The starting design is a 70-residue minibinder that lays two helices across a largely helical surface of its target, an HTH hxlR-type domain-containing protein from Pseudomonadota.

Target sequence: MRFQRAIRAITGKWKIEIVCSLVAGPMRFGELRRALPGITQHMLTEQLRDLERNGIVIRTAYAEIPPRVEYALSQAGIDLMPTFATLRDWALRYENQLAG

Starting binder sequence: SMSKKEIKELIEVLDELIDILEYANKNLKRVKKATKNGKGKKRVQKVIEILDEAIEALERLKKAAEKKLQ

Folding the sequences together gives this model.
């Protein structure tokens, strides 16, 4: 896996906060905005568009009255979380190698 | 074996990784407090624990690399 590319997909203003908010489950735009005090509508829209383009977030529009749009972590976004356990294991192995 | 330059570069990368993960963990703790859903809270807590373990391991690796520079 390209670790640097995965990290860059969630770095930048508000991206980590948005991804972290979605760990708890799917959220609507308004719920995300309320969970992120200080974010503007334009900034949240822009960051969600970037995260969707990068495949980290999935936007789903439900045909209801009124229409409902939800944002959730994609499988790639979900899979990013266990990567930190892999990073832990790598660090432990490399520490042993350096100490030898 | 690694040169002193390569070890210094490793330490800088480790510092950056630790900073990023600590930032993510801080945000996750805030999300946990704001989350009303019990399953969501548990999911967030599990990620916090994984990040804590990763940060600790990276800090240990950083210290080992610093010792190698001596």
């Amino acid at each position: 896996m390209r670790f640097q590319r995965a990290i860059r997909a969630i770095t930048g203003k508000w991206k980590i906060e948005i991804v972290c908010s979605l760990v708890a489950g799917p959220m609507r735009f308004g719920e995300l905005r309320r969970a992120l005090p200080g974010i503007t509508q334009h900034m949240l829209t822009e960051q969600l568009r970037d995260l969707e383009r990068n495949g980290i977030v999935i936007r789903t529009a439900y045909a209801e009255i009124p229409p409902r749009v939800e944002y959730a972590l994609s499988q790639a976004g979900i899979d990013l979380m266990p990567t930190f356990a892999t990073l832990r294991d790598w660090a432990l192995r490399y520490e042993n190698q350096l100490a030898g | 074996s690694m040169s002193k330059k390569e070890i210094k570069e490793l330490i800088e990368v480790l510092d950056e990784l630790i900073d990023i993960l600590e930032y993510a963990n801080k945000n996750l703790k805030r999300v946990k407090k704001a989350t009303k859903n019990g399953k969501g809270k548990k999911r967030v807590q599990k990620v916090i624990e994984i990040l804590d373990e990763a940060i600790e391991a990276l800090e240990r690796l950083k210290k080992a690399a610093e010792k190698k520079l001596q």

The binder's first helix runs along target Ile16, Glu17 and Cys20, while its second passes from target Val23 and Ala24 across the stretch from Met81 to Leu98. All structures and binding effects described here are computed, not measured. Each step mutates the current lead, initially this design.

The first step, arginine 30 to glutamine, is predicted to be tolerated, with no clear gain. This first-helix arginine only grazes target Glu17, Ala35 and Pro37, and glutamine makes no lasting contact, so little seems to be at stake. The lead is unchanged.

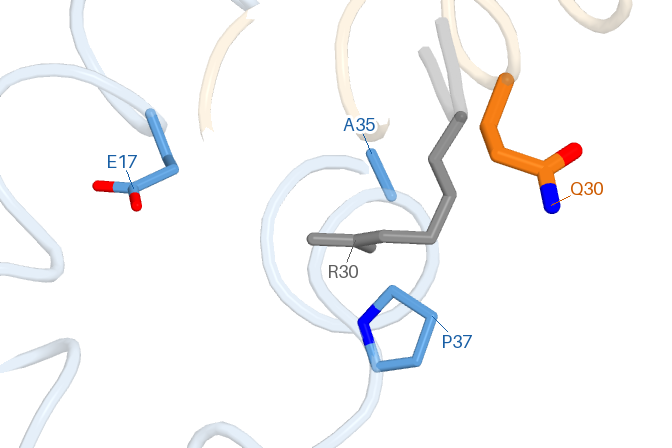
Arginine 30 (gray) to glutamine (orange), with target Glu17, Ala35 and Pro37 in blue. Throughout, dashed lines are the polar contacts of just the one model drawn; the text counts only contacts that most of the models share.

Mutating leucine 28 to tyrosine leaves predicted affinity about level. Both side chains rest against target Cys20 and Val23, suggesting room for a ring but no particular use for one. Leucine stays.

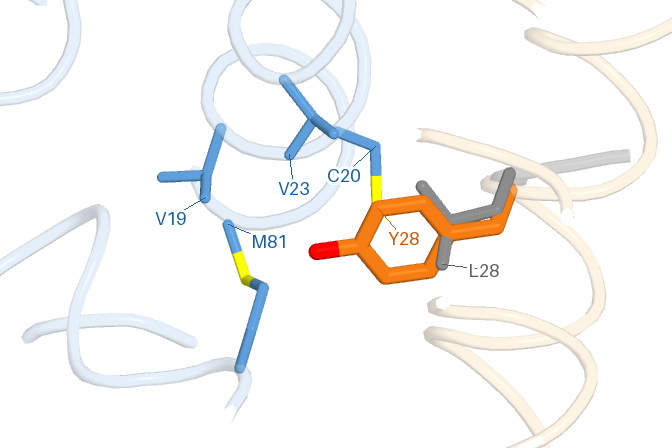
Leucine 28 to tyrosine, beside target Val19, Cys20, Val23 and Met81.

Together, alanine 24 to arginine, arginine 43 to asparagine and leucine 58 to glutamine bring a large predicted loss. In the lead, Ala24 lies near target Ile16 and Cys20, Arg43 hydrogen-bonds to the target backbone at Val23 and Ala24, and Leu58 meets target Leu87 and Ala91. The variant cannot be placed reliably, so crowding and lost contacts remain conjecture.

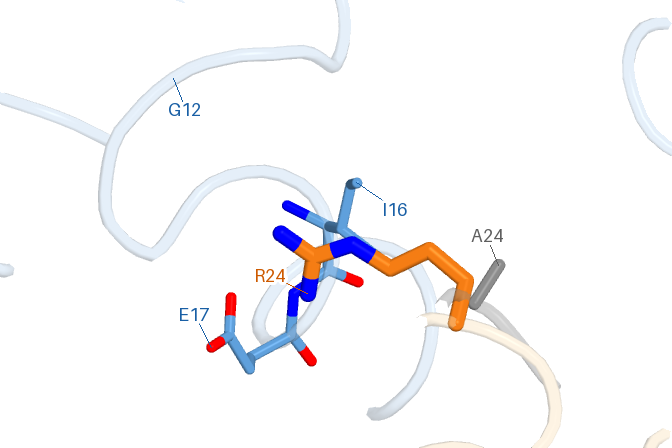
Alanine 24 to arginine, overlaid on the earlier design's pose, with target Gly12, Ile16 and Glu17.

Combining leucine 10 to tyrosine, leucine 17 to glutamine and arginine 43 to lysine is predicted to be severely damaging. The lead's Leu10 touches target Tyr94, and its Leu17 skims target Phe3. Lysine may not reproduce arginine's hydrogen bonds despite sharing its charge, but no dependable arrangement emerges to test this.

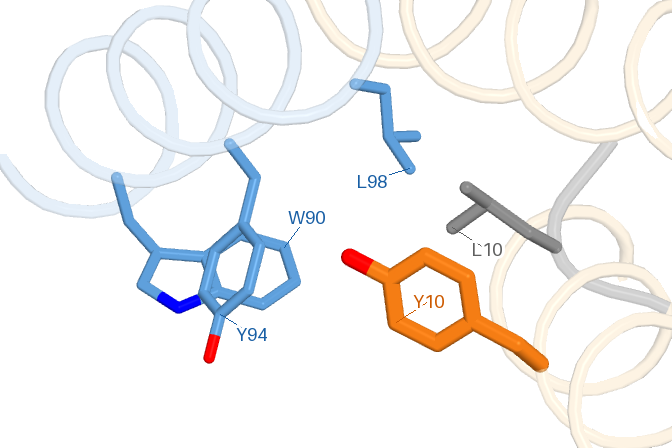
Leucine 10 to tyrosine, near target Trp90, Tyr94 and Leu98.

Asparagine 27 to leucine is expected to make little difference to affinity. Leucine retains the contacts with target Glu17 and Cys20 and adds Ile16. Contacts lost elsewhere, with target Ser21 and Arg88, may offset this, and the mutation is not kept.

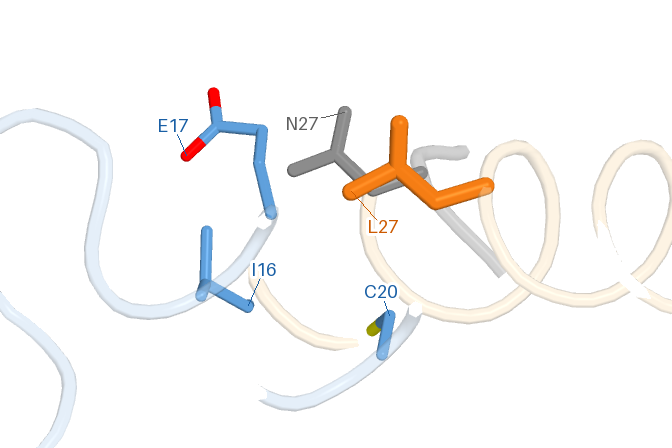
Asparagine 27 to leucine, with target Ile16, Glu17 and Cys20.

With asparagine 27 to valine and alanine 57 to glycine, predicted affinity rises sharply. Valine offers target Glu17 and Cys20 a compact nonpolar surface. On the second helix, glycine gives up alanine's packing against target Arg88 and Leu92, and binder Glu53 loses its salt bridge to that arginine. The helices may settle more favorably, but the contacts do not explain the gain, and neither mutation can be credited alone. Both enter the current lead.

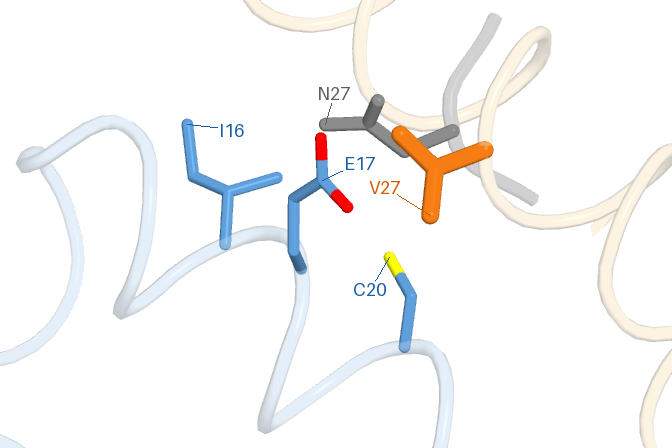
Asparagine 27 to valine, with target Ile16, Glu17 and Cys20.

Isoleucine 50 to leucine is predicted to be advantageous. This second-helix side chain shifts from target Phe84 and Ala85 to Met81, while binder Ala54 comes against target Phe84. Moving the branch point away from the backbone plausibly improves the fit to this hydrophobic patch. Leucine is carried forward.

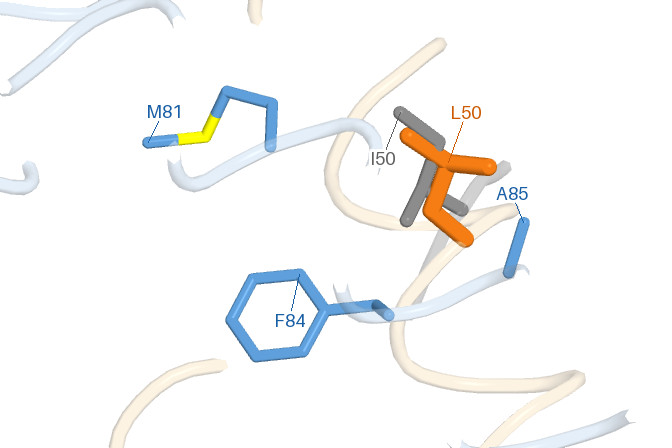
Isoleucine 50 to leucine, beside target Met81, Phe84 and Ala85.

The next step joins glutamate 53 to histidine, leucine 61 to phenylalanine and alanine 64 to tyrosine, and the modelled interaction gets much weaker. Histidine still meets target Arg88, and tyrosine hydrogen-bonds to target Glu95, but phenylalanine trades target Tyr94 for Leu98. Two aromatic rings a helical turn apart may be too bulky here.

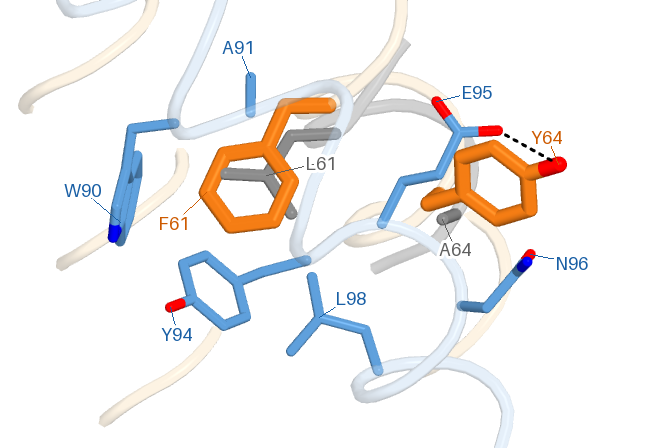
Leucine 61 to phenylalanine and alanine 64 to tyrosine, near target Trp90, Tyr94, Glu95 and Leu98.

On its own, tyrosine 23 to histidine is expected to reduce affinity greatly. Histidine preserves a hydrogen bond to target Glu17 and contact with Ile16, but no longer reaches target Lys13. The hydrogen bond alone thus seems insufficient, and tyrosine's larger ring and longer reach probably matter.

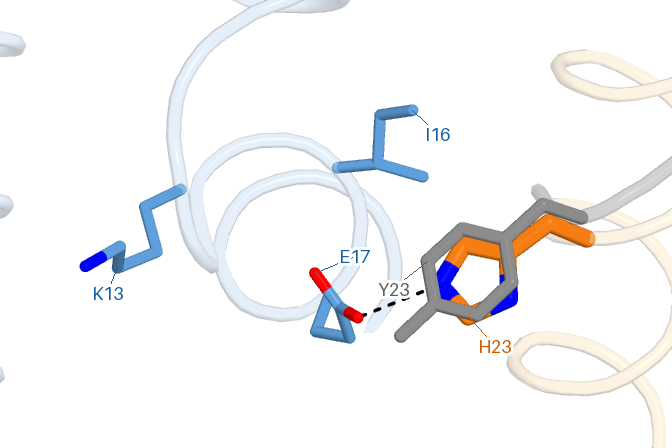
Tyrosine 23 to histidine, with target Lys13, Ile16 and Glu17.

Glutamate 16 to aspartate, leucine 51 to methionine and leucine 58 to glutamate produce a steep predicted loss. The shorter aspartate drops the current lead's salt bridge to target Arg8, while methionine stays on target Phe84. Binder Glu58 puts a charge against the target's nonpolar Leu87, a likely cost, though not one this step isolates.

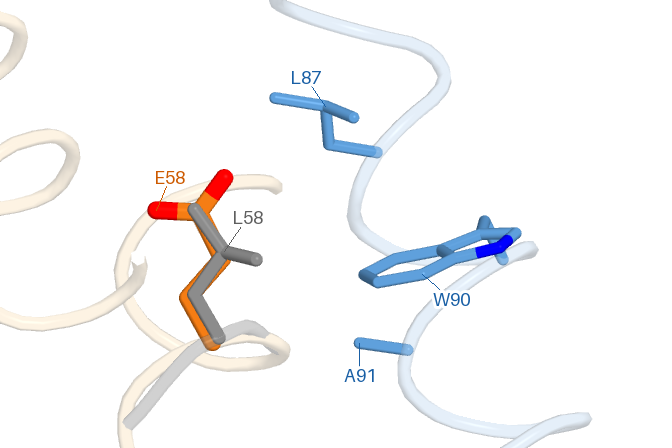
Leucine 58 to glutamate, beside target Leu87, Trp90 and Ala91.

When valine 31 to glutamine accompanies threonine 35 to valine and glycine 57 to phenylalanine, predicted affinity falls sharply. In the lead, Val31 touches target Ser21, the loop residue Thr35 touches target Ala24, and Gly57 skirts target Ala91 and Leu92. Phenylalanine might wedge the helices away, but the variant's placement is too uncertain to tell.

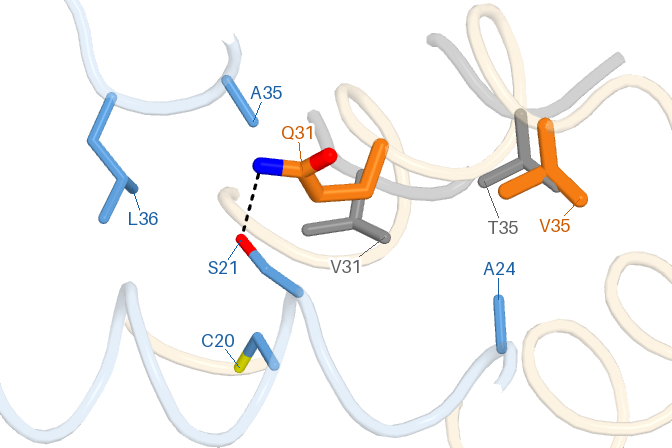
Valine 31 to glutamine and threonine 35 to valine, near target Cys20, Ser21 and Ala24.

Leucine 17 to lysine, leucine 58 to glutamine and arginine 60 to leucine are jointly predicted to be highly damaging. Lysine and glutamine set polar groups beside the target's hydrophobic Phe3 and Leu87, respectively. Binder Leu60 keeps contact with target Leu92 but forfeits the salt bridge to Glu95. Any of these could contribute.

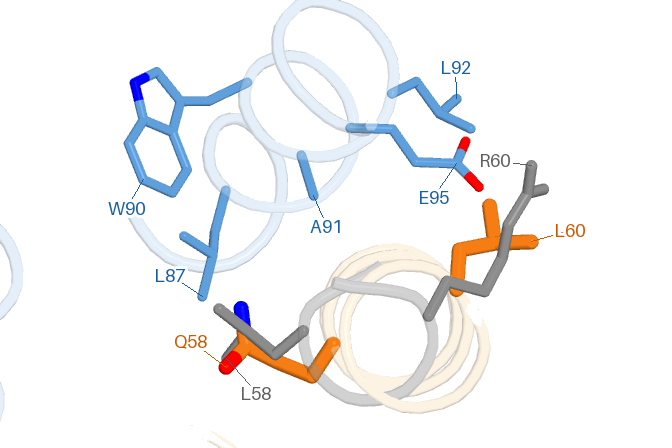
Arginine 60 to leucine and leucine 58 to glutamine, near target Leu87, Leu92 and Glu95.

After methionine 2 to isoleucine, arginine 43 to leucine and alanine 64 to valine, the modelled interaction is far weaker. Isoleucine and valine both gain packing against target Leu98. Leucine touches target Val23, but its side chain cannot donate arginine's hydrogen bonds to the backbone there, which may outweigh the added packing.

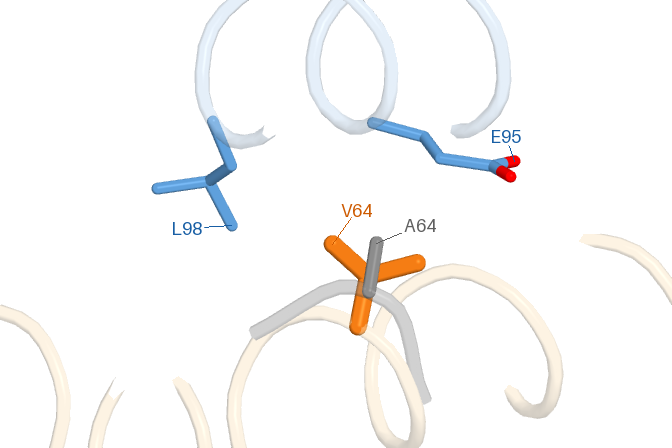
Alanine 64 to valine, with target Glu95 and Leu98.

Aspartate 19 to asparagine, leucine 58 to phenylalanine and arginine 60 to alanine are together expected to reduce affinity. Binder position 19 has no stable contact in either form, and phenylalanine keeps target Leu87 while adding Ala91. Alanine loses both the packing against target Leu92 and the salt bridge to Glu95, making it a plausible source of the decline.

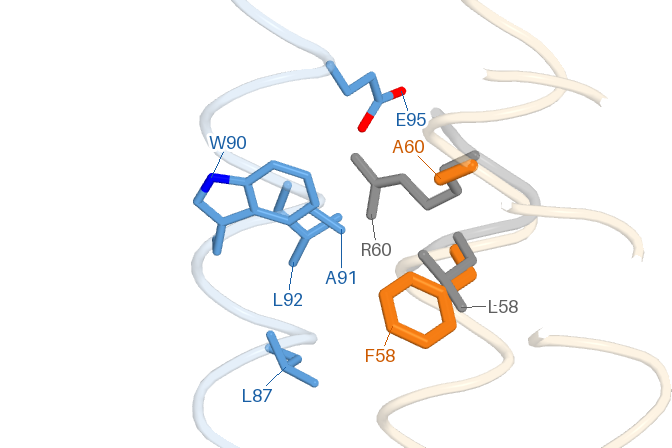
Leucine 58 to phenylalanine and arginine 60 to alanine, near target Leu87, Ala91, Leu92 and Glu95.

Lysine 46 to glutamate, aspartate 52 to glutamate and glutamate 53 to glycine yield a predicted gain. The first two positions make no steady contact before or after, glycine largely releases target Arg88, and binder Val47 picks up target Val23. These contacts offer no clear explanation. The salt bridge from binder Glu16 to target Arg8 also disappears, suggesting that it is dispensable. All three mutations join the current lead.

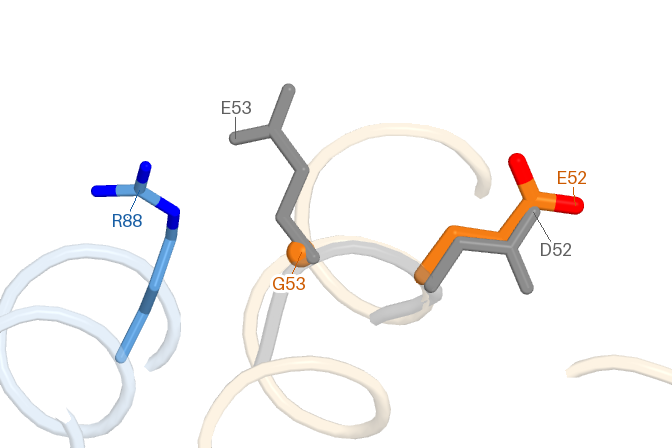
Glutamate 53 to glycine and aspartate 52 to glutamate, with target Arg88.

Pairing arginine 60 to glutamine with alanine 64 to glycine lowers predicted affinity. Neutral glutamine still meets target Leu92 but cannot form the salt bridge to Glu95, again pointing to a role for the positive charge. Glycine, like alanine, only brushes target Glu95 and Leu98, though it may loosen the binder's helix.

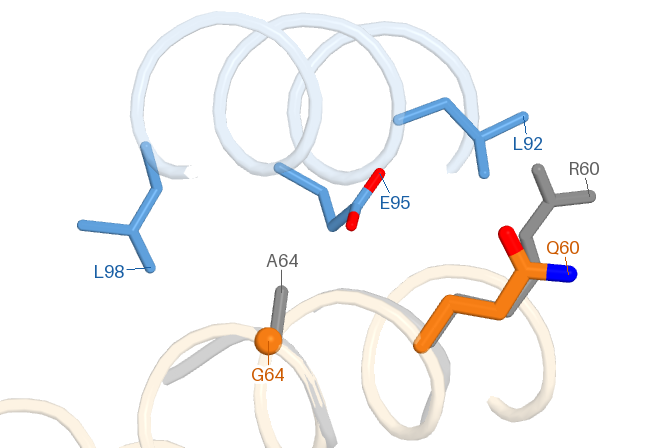
Arginine 60 to glutamine and alanine 64 to glycine, with target Leu92, Glu95 and Leu98.

Leucine 17 to valine, leucine 50 to serine and lysine 68 to aspartate cause a large predicted loss. Each shortens a side chain: valine withdraws from target Phe3, serine scarcely reaches target Met81, and aspartate loses the hydrogen bond to the backbone of target Leu98. The cost may be shared among them.

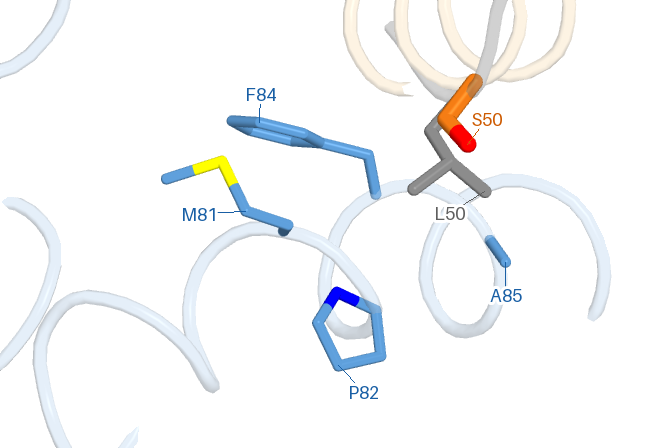
Leucine 50 to serine, beside target Met81, Pro82, Phe84 and Ala85.

With valine 27 to alanine and arginine 43 to alanine, predicted affinity falls steeply. Binder Ala27 no longer packs against target Glu17 and Cys20, and binder Ala43 lacks the hydrogen bonds to the target backbone. The first helix appears to shift, since binder Tyr23 also loses its contact with target Ile16 and its hydrogen bond to Glu17. The two mutations' effects cannot be separated.

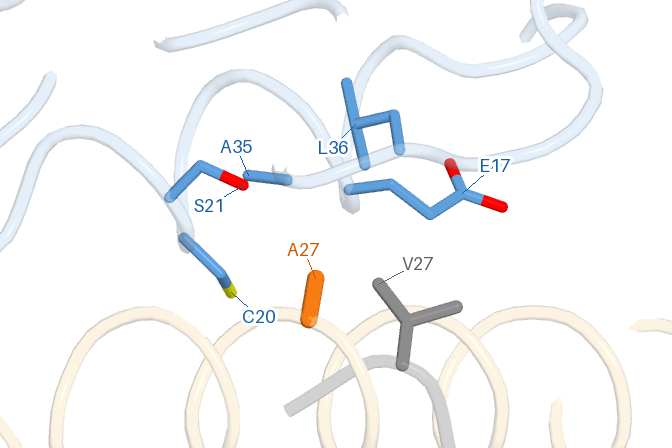
Valine 27 to alanine, near target Glu17, Cys20 and Ser21.

The best design overall carries Val27, Glu46, Leu50, Glu52, Gly53 and Gly57. Its interface is modelled with confidence and represents a large predicted gain over the start.

Final binder sequence: SMSKKEIKELIEVLDELIDILEYANKVLKRVKKATKNGKGKKRVQEVIELLEGAIEGLERLKKAAEKKLQ

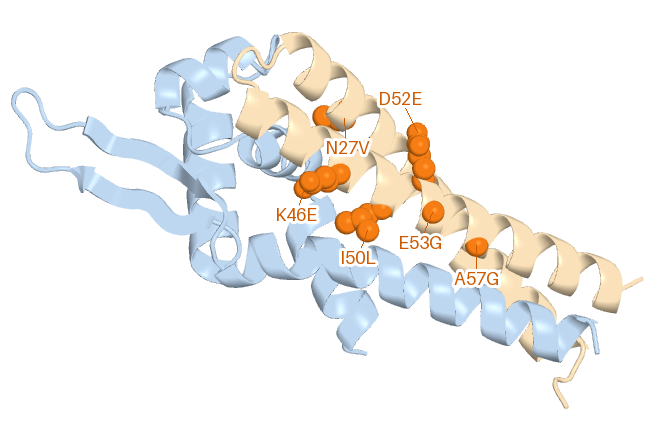
The final complex, with the target pale blue, the binder pale orange and side chains that differ from the start as orange spheres.

Against this target, the predictions favor a nonpolar binder face of moderately sized side chains. On the first helix, Val27 and Leu28 cover the region around target Cys20. On the second, Leu50 meets target Met81, Leu51 and Ala54 meet target Phe84, Leu58 meets target Leu87, and Leu61 lies against target Trp90 and Tyr94. Around this face they favor tyrosine at binder position 23 for target Ile16 and Glu17, arginine at 43 for the target backbone at Val23 and Ala24, and arginine at 60 for target Glu95. Glycine is accommodated at binder positions 53 and 57, and a salt bridge to target Arg88 appears unnecessary.

The predictions argue against polar replacements for the binder's leucines at 17, 50 and 58, histidine at 23, the loss of arginine at 43 or 60, and paired aromatic rings at 61 and 64. The preferences for Tyr23 over histidine and Leu50 over isoleucine rest on single mutations, whereas the others are inferred from contacts and combined mutations and are less certain.